# Reading a nanobody interface on phospholipase A2 Ph-TX1

A tyrosine sits in a loop of the basic phospholipase A2 Ph-TX1, our target, and the nanobody we start from gathers side chains around it. What happens when we vary that nanobody? The structures and binding effects below all come from structure prediction, so take them as plausible estimates rather than measurements.

Target sequence: DLWEFGKMILKETGKNPFPYYGAYGCYCGWGGRGKPKDKTDDRCCFVHDCCRYKKLTGCPKTNDRYSYSWKDLTIVCGEDDPCKELCECDKAAAVCFRENLGTYNKKYRYHLRSLCKKADKPC

Starting nanobody: EVQLVESGGGLVQPGRSLTLSCAASGSISSDDVMGWYRQAPGKQRELVAAIMGTDPFYADSVKGRFTISRDNAKNSIYLQMNSLRPEDTALYYCARLYYSRVFQEYWGQGTQVTVSS

Folding the sequences together gives this model.
Amino acid sequence: DLWEFGKMILKETGKNPFPYYGAYGCYCGWGGRGKPKDKTDDRCCFVHDCCRYKKLTGCPKTNDRYSYSWKDLTIVCGEDDPCKELCECDKAAAVCFRENLGTYNKKYRYHLRSLCKKADKPC
Amino acid sequence: EVQLVESGGGLVQPGRSLTLSCAASGSISSDDVMGWYRQAPGKQRELVAAIMGTDPFYADSVKGRFTISRDNAKNSIYLQMNSLRPEDTALYYCARLYYSRVFQEYWGQGTQVTVSS
């Protein structure tokens, strides 16, 4: 869930996940629309939204927490966890945030969904 | 259900100050993002300032001149606008973002700020 994802982001990037990614661009932090603003928004948040949009057969909506561990600074999702695929989505996004810090731009913080064009980007 | 009511707009001369207020009808959490956005004629609505908890953020065009603050006891946020310029002329909106089951945005009706000689 968001608590686990936030901890992944903090450890991967060293950044506080709420101000940095909680309301960034058109896709980071809430269901998005319009044209992604940059690589972080497009490659990380839009892809993450699409990844989590898939409903996972074994992952109940009422308890979407998952188990994971850190092995040599790498996130390892629990192999037998029914929510493993959600964990993999969150892992991929956290790693992606770290990889794209070089183009992250603070001007896209608090970019509310209403400021994005109404056209959706299909997964 | 959540209502946001802006006040404090008006006509002011360049270089003067103005304080905008936004009152929310329900309790606001310290974790909610609240902010001020503005729309000048013919332009798209743009961020002016936002606050999450005690962490403010400002658009470059207003940094150093405007200050956002939050009073949770009064369910309100404020925008202190100093050194006003004609380009600050716009309809100013209060907005609130919070999560209930999905992220939700709420907008006020806006308060007009006009900066002119």
């Amino acid at each position: 869930d968001l608590w686990e994802f936030g901890k992944m982001i903090l450890k991967e990037t060293g950044k506080n996940p709420f101000p940095y990614y909680g309301a960034y661009g058109c896709y980071c932090g809430w269901g998005g629309r319009g044209k992604p603003k940059d690589k972080t928004d497009d490659r990380c948040c839009f892809v993450h939204d699409c990844c989590r949009y898939k409903k996972l057969t074994g992952c109940p909506k009422t308890n979407d927490r998952y188990s994971y561990s850190w092995k040599d600074l790498t996130i390892v999702c629990g192999e037998d966890d029914p929510c493993k695929e959600l964990c993999e989505c969150d892992k991929a996004a956290a790693v992606c945030f770290r990889e794209n810090l070089g183009t992250y731009n603070k001007k896209y913080r608090y970019h509310l969904r209403s400021l994005c064009k109404k056209a959706d980007k299909p997964c | 259900e959540v209502q946001l009511v802006e006040s404090g707009g008006g006509l002011v001369q360049p270089g003067r100050s103005l304080t905008l207020s936004c009152a929310a009808s329900g309790s606001i959490s310290s974790d909610d993002v609240m902010g001020w956005y503005r729309q000048a004629p013919g332009k798209q609505r743009e961020l002016v300032a936002a606050i999450m908890g005690t962490d403010p953020f400002y658009a470059d065009s207003v940094k150093g001149r405007f200050t956002i603050s939050r009073d949770n006891a009064k369910n309100s946020i404020y925008l202190q606008m100093n050194s006003l310029r004609p380009e600050d002329t716009a309809l100013y909106y209060c907005a609130r973002l919070y999560y209930s089951r999905v992220f939700q945005e709420y907008w006020g009706q806006g308060t007009q700020v006009t900066v002119s000689s």

Numbering runs sequentially along each chain, with no antibody scheme. That tyrosine is the target's Tyr110, surrounded by the binder's Val33, Leu47, Ala50 and Phe57. The target also presents Phe18, Trp30 and a stretch from Leu112 to Leu115. We compare each mutant with the reference, the best design so far, beginning with the starting nanobody.

## The CDR2 edge and the CDR3 face

What do you expect from Asp55→Glu and Phe57→Asn in CDR2, together with Glu105→Asp in CDR3? The predicted effect is strongly negative, and the mutant cannot be placed reliably on the target. In the reference, Phe57 rests against the target's Lys106, Arg109 and Tyr110, Glu105 hydrogen-bonds to its Arg113 and Ser114, and Asp55 grazes its Pro19. Losing a ring or shortening a hydrogen-bonding side chain could each hurt, but this mutant cannot separate the causes.

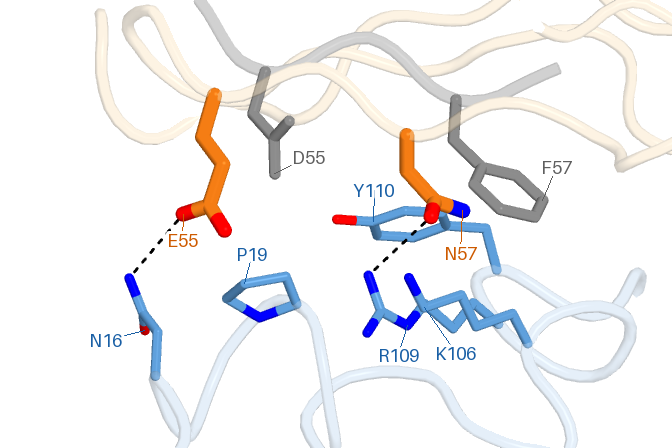
Phe57→Asn and Asp55→Glu, with old side chains gray, new ones orange, and target residues including Pro19, Lys106, Arg109 and Tyr110 blue. In every panel, a dashed line is a polar contact in that particular model; a bond that most other predictions lack is treated as absent in the text.

How does this basic target receive Phe103→Asp in CDR3? Computed binding goes down. The aspartate forms a salt bridge with the target's Arg113, but gives up the phenylalanine's contact with Trp30. A charge pair competing with water probably does not repay the lost packing.

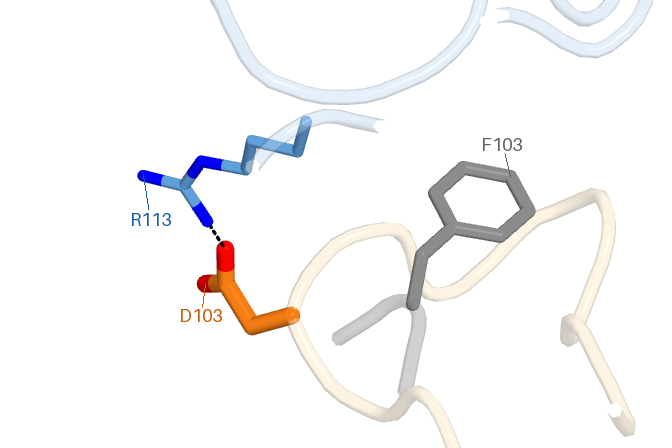
Phe103→Asp beside the target's Arg113, with the old binder laid onto the new pose.

Suppose CDR3 takes Ala95→Phe, Leu97→Gln and Phe103→Arg together: which way does it go? The prediction comes out about level, and we keep the reference. Phe95 leans on the target's Leu112, which alanine hardly reached. Gln97 keeps Leu112 but leaves Trp30, Arg103 lies against the target's Ala23 and Trp30, and both hydrogen-bond to the backbone of its His111. The new bonds may merely offset the cost of taking polar groups out of water.

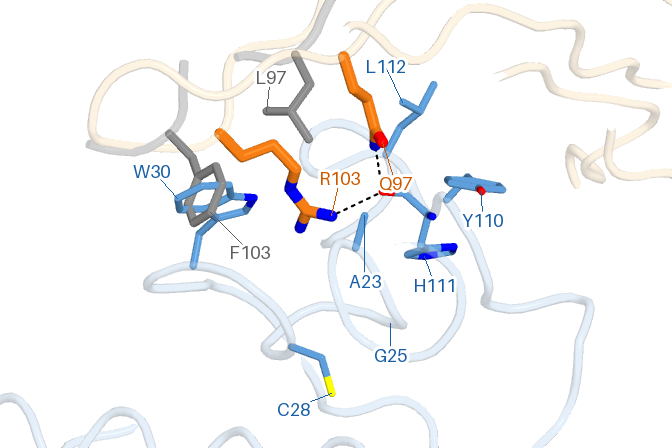
Phe103→Arg and Leu97→Gln among target residues including Ala23, Trp30, His111 and Leu112.

What about Asp55→Thr, Phe57→Ser and Phe103→Gln? This mutant falls far behind in the prediction, with no dependable bound arrangement. Polar groups replace the rings that met the target's Tyr110 and Trp30, which plausibly weakens packing, although the change at position 55 could also be responsible.

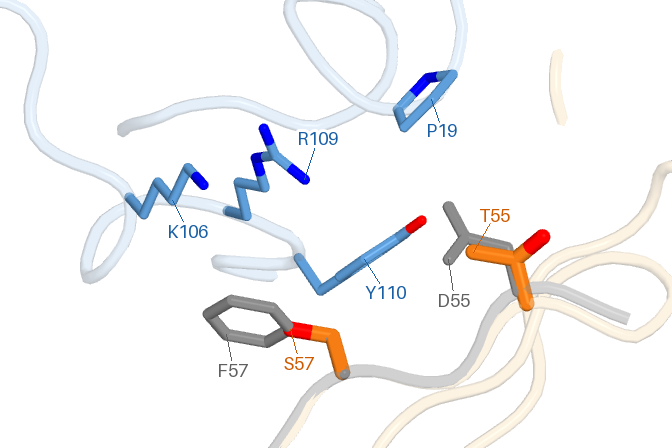
Phe57→Ser and Asp55→Thr, overlaid on the reference pose near the target's Pro19, Lys106, Arg109 and Tyr110.

And Asp55→Met by itself? It is computed to be very unfavorable, and again no convincing complex emerges. The aspartate's faint contact with the target's Pro19 does not explain so large a loss. Its charge or its influence on the shape of CDR2 may matter, so we cannot simply blame the earlier combinations on losing Phe57.

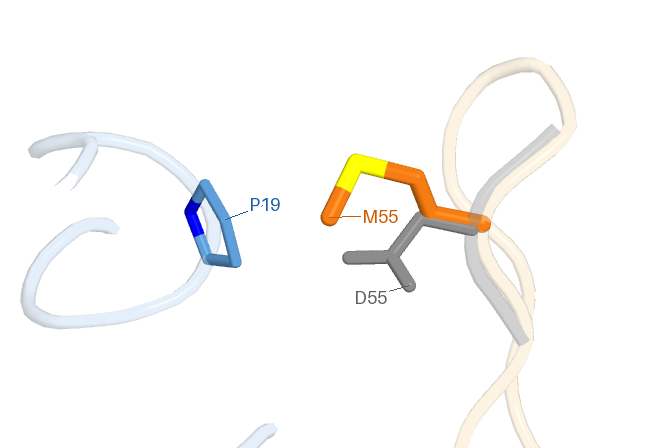
Asp55→Met, overlaid on the reference pose beside the target's Pro19.

## Around the target's Tyr110 and Trp30

Where does Val33→Tyr in CDR1 take us, combined with Asp55→Phe and Leu97→Ile? Computed binding drops sharply, and the binder's position becomes uncertain. In the reference, Val33 touches the target's Tyr110, and Leu97 its Trp30 and Leu112. A tyrosine might crowd the space that valine fills, but replacing Asp55 could be enough to account for the result.

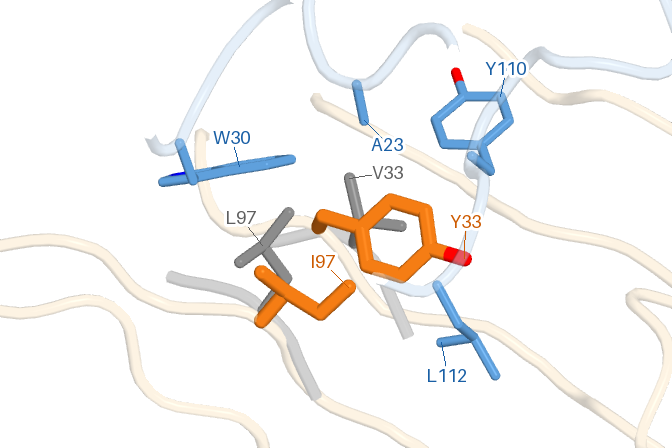
Leu97→Ile and Val33→Tyr with the target's Ala23, Trp30, Tyr110 and Leu112.

What if Leu97→Ile comes with Met52→Gln in CDR2 and Phe103→Tyr? The predicted effect is positive, and all three changes enter the reference. Gln52 still meets the target's Phe18, while Ile97 keeps Leu112 and lets go of Trp30. Tyr103 retains the contact with Trp30, lies against the target's Arg113 and hydrogen-bonds to that residue's backbone.

Elsewhere, the binder's Tyr99 gains a hydrogen bond to the Phe18 backbone and contact with the target's Gly22, and Glu105 settles against the target's Ser114. A ring that both packs and hydrogen-bonds is an appealing explanation, though no single change is isolated here.

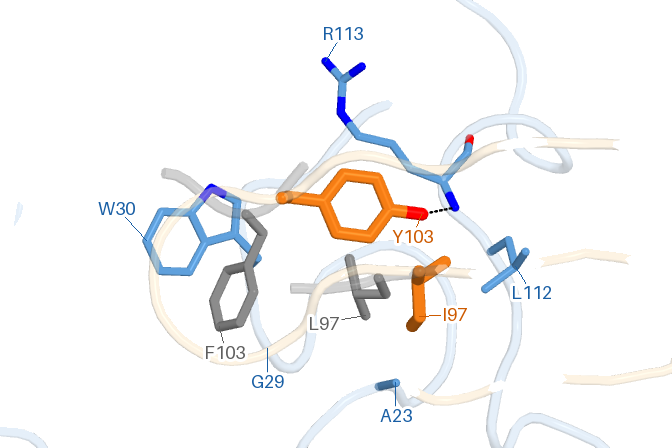
Phe103→Tyr and Leu97→Ile with target residues including Ala23, Trp30, Leu112 and Arg113.

How would you rank Phe57→Leu with the CDR3 changes Tyr99→Leu and Tyr103→Phe? The mutant scores far below the reference, and its docking is unresolved. In the reference, Tyr99 covers the target's Phe18, Gly22 and Ala23, and both tyrosines hydrogen-bond to target backbone. Removing their hydroxyls while shrinking the side chains at 57 and 99 may loosen several parts of the interface at once.

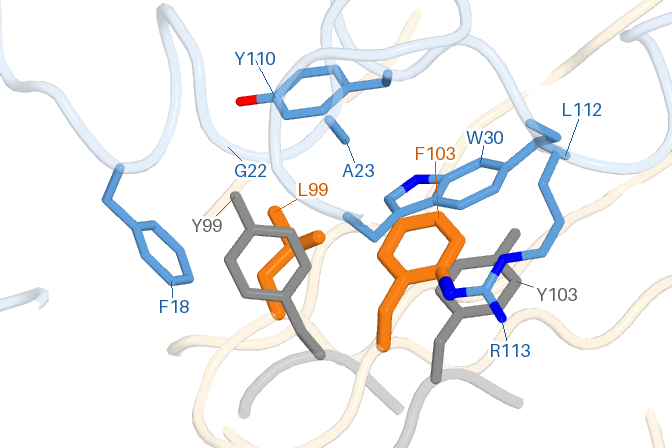
Tyr99→Leu and Tyr103→Phe with target residues including Phe18, Gly22, Ala23, Trp30 and Arg113.

What does Phe57→Leu do alone? It comes out ahead in the prediction and is carried forward. Leucine meets the same target residues as phenylalanine: Lys106, Arg109 and Tyr110. Meanwhile the binder's Leu47 reaches the target's Lys107, and Ile97 and Tyr99 reach its Tyr110. A smaller hydrophobic side chain perhaps lets the surfaces sit closer. The previous loss therefore seems to involve the changes at 99 and 103.

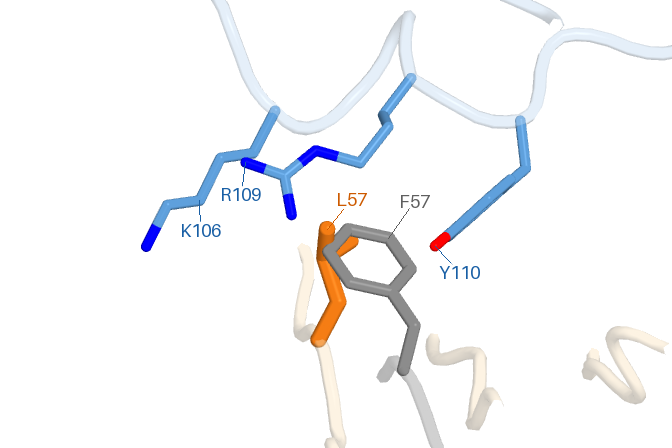
Phe57→Leu against the target's Lys106, Arg109 and Tyr110.

## The middle of CDR3 and the target's Phe18

Now take Val33→Leu, Ala50→Val in CDR2, and Tyr99→His: what follows? The predicted effect is heavily negative, leaving no trustworthy model of the complex. Val33 and Ala50 both adjoin the target's Tyr110, so enlarging them could crowd it. Histidine may also fall short of Tyr99's reach to the target's Phe18 backbone. We cannot tell which matters more.

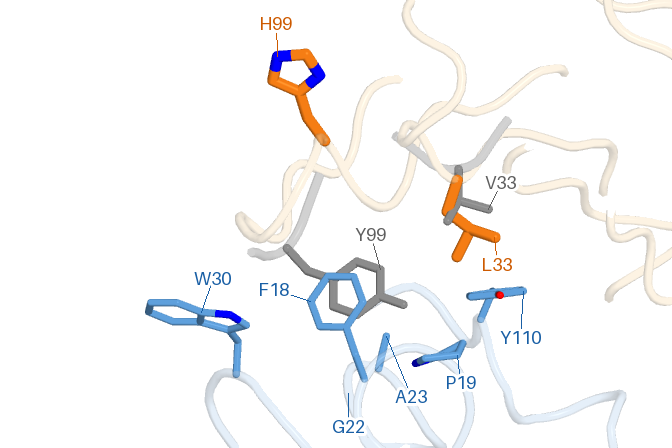
Tyr99→His and Val33→Leu, overlaid on the reference pose with target residues including Phe18, Trp30 and Tyr110.

What happens with Ser100→Asp in CDR3? Computed binding goes down steeply. Serine rests on the target's Phe18, whereas aspartate finds no lasting partner. The binder's Gln52 trades a hydrogen bond to the target's Tyr110 for contact with Phe18, and Leu47 and Ile97 lose the target's Lys107 and Tyr110, respectively. A carboxylate is costly to dehydrate and probably suits this aromatic neighbor poorly.

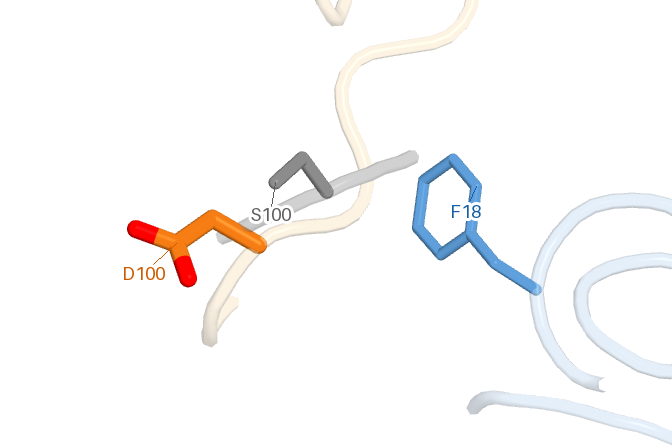
Ser100→Asp beside the target's Phe18.

How does Tyr99→Leu fare on its own? It is computed to be unfavorable. Tyrosine spans the target's Phe18, Gly22, Ala23 and Tyr110, with hydrogen bonds to Phe18 and Trp30, while leucine touches only Ala23. The binder's Leu47, Ile97 and Ser100 lose contacts too. Hydrophobicity alone appears insufficient where a broad ring can lie across the surface.

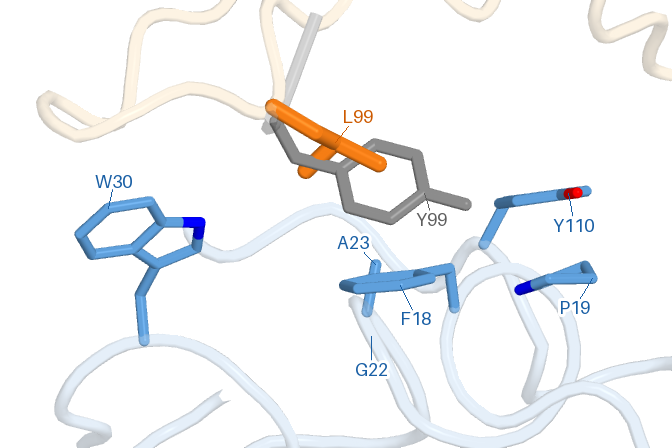
Tyr99→Leu with target residues including Phe18, Gly22, Ala23, Trp30 and Tyr110.

And Val102→Thr, farther along CDR3? Computed binding is essentially unchanged, so valine stays. Both side chains only brush the target's Trp30, and exchanging a methyl for a hydroxyl probably matters little at this margin.

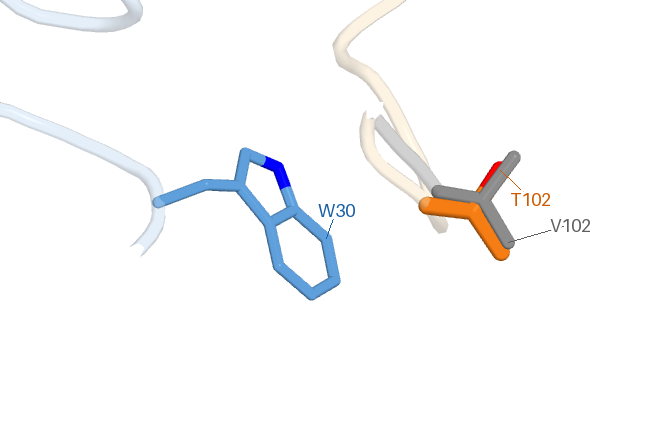
Val102→Thr near the target's Trp30.

What do Gln52→Met, Ile97→Leu and Ser100→Thr do together? Computed binding goes up, and this mutant becomes the reference. Met52 lies against the target's Phe18, replacing glutamine's hydrogen bond to Tyr110. Leu97 keeps the target's Leu112 but leaves Tyr110, and Thr100 keeps serine's contact with Phe18. Methionine and threonine's extra methyl may give Phe18 more nonpolar surroundings, but the credit belongs to the set.

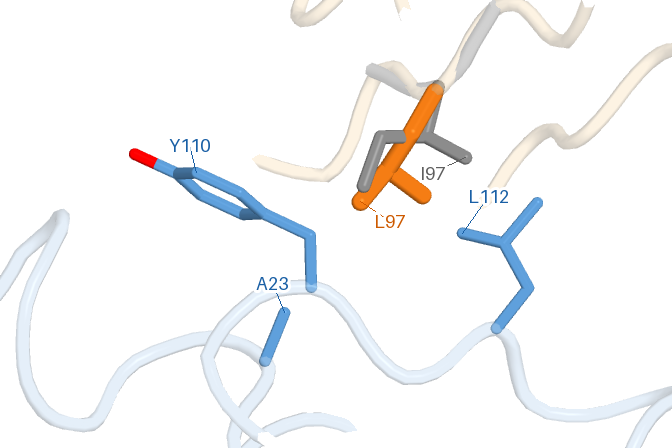
Ile97→Leu with the target's Ala23, Tyr110 and Leu112.

## The hydrogen bonds of CDR3

What would you predict for Glu105→Ala? It scores far below the reference, with no well-defined placement on the target. Glutamate lies along the target's Leu112 and Ser114 and hydrogen-bonds to the backbone of Arg113 and Ser114, as well as to the serine side chain. A carboxylate is a good acceptor for backbone amides and hydroxyls, so alanine probably removes an anchor.

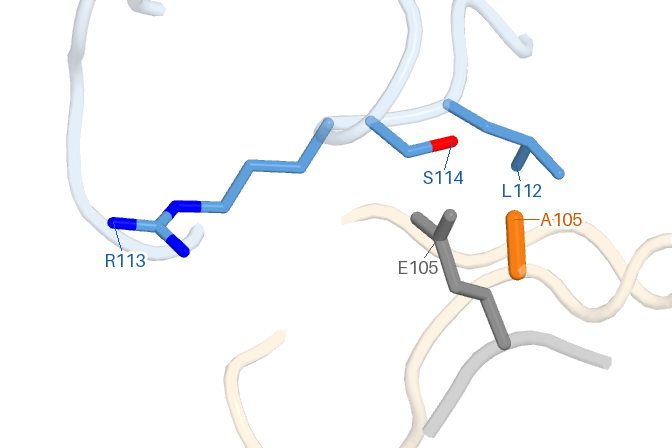
Glu105→Ala, overlaid on the reference pose with the target's Leu112, Arg113 and Ser114.

Where does Tyr103→Gly land? It ends up far behind in the prediction. Glycine scarcely reaches the target's Trp30 and loses Arg113 altogether. The binder's Tyr99 also loses its hydrogen bonds, and Thr100 leaves the target's Phe18. The missing ring, perhaps with glycine's added flexibility, seems to unsettle the neighboring part of CDR3.

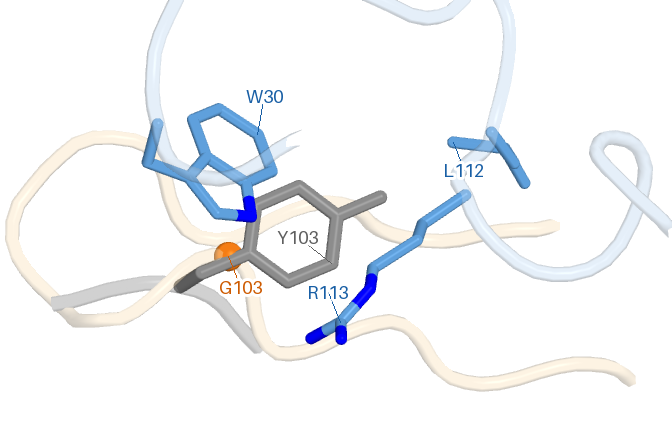
Tyr103→Gly with the target's Trp30, Leu112 and Arg113.

What comes of Tyr99→Phe? The predicted effect is about neutral, and the reference keeps tyrosine. The hydrogen bond to the target's Phe18 backbone disappears, but the ring still covers Phe18, Gly22 and Ala23. It now touches the target's Tyr110 in place of Trp30, while its backbone still hydrogen-bonds to Trp30. Set beside the leucine mutant, this suggests that the ring matters more than the hydroxyl.

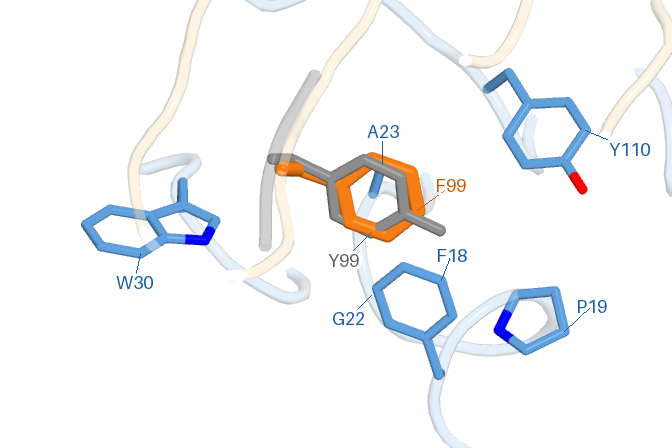
Tyr99→Phe with target residues including Phe18, Gly22, Ala23, Trp30 and Tyr110.

## The whole interface

The best design of the series differs from the start by Phe57→Leu, Ser100→Thr and Phe103→Tyr. It comes out far ahead of the starting nanobody in the prediction, with a confidently modelled interface.

Its sequence: EVQLVESGGGLVQPGRSLTLSCAASGSISSDDVMGWYRQAPGKQRELVAAIMGTDPLYADSVKGRFTISRDNAKNSIYLQMNSLRPEDTALYYCARLYYTRVYQEYWGQGTQVTVSS

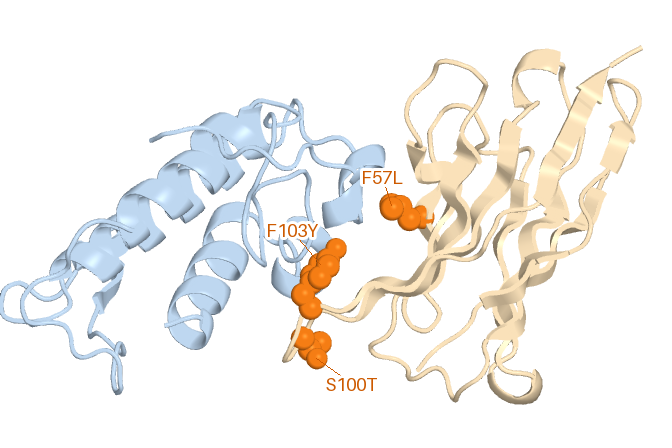
The final complex, with the target pale blue, the binder pale orange and the side chains that differ from the start as orange spheres.

So what does this target want from a binder? In CDR3, the predictions favor an aromatic ring at 99 across the target's Phe18, Gly22 and Ala23, a large side chain at 103 against its Trp30, and glutamate at 105 to hydrogen-bond with its Arg113 and Ser114. The best design uses tyrosine at 103, which also reaches Arg113.

Around the target's Tyr110, they favor leucine over phenylalanine at binder position 57. The compact Val33 and Ala50 remain, though larger residues there appear only alongside other changes. Beside the target's Phe18, the favored combination has a small uncharged residue at 100 and methionine at 52. The binder's Leu97 and its unvaried framework residues Tyr37, Arg45 and Trp107 cover the target's Leu112 and Leu115.

The predictions argue against aspartate at binder positions 100 and 103, even on this basic target, and against leucine at 99 or stripping the side chain from 103 or 105. They also favor leaving Asp55 alone: every mutant that replaces it falls far behind, for reasons its contacts do not reveal.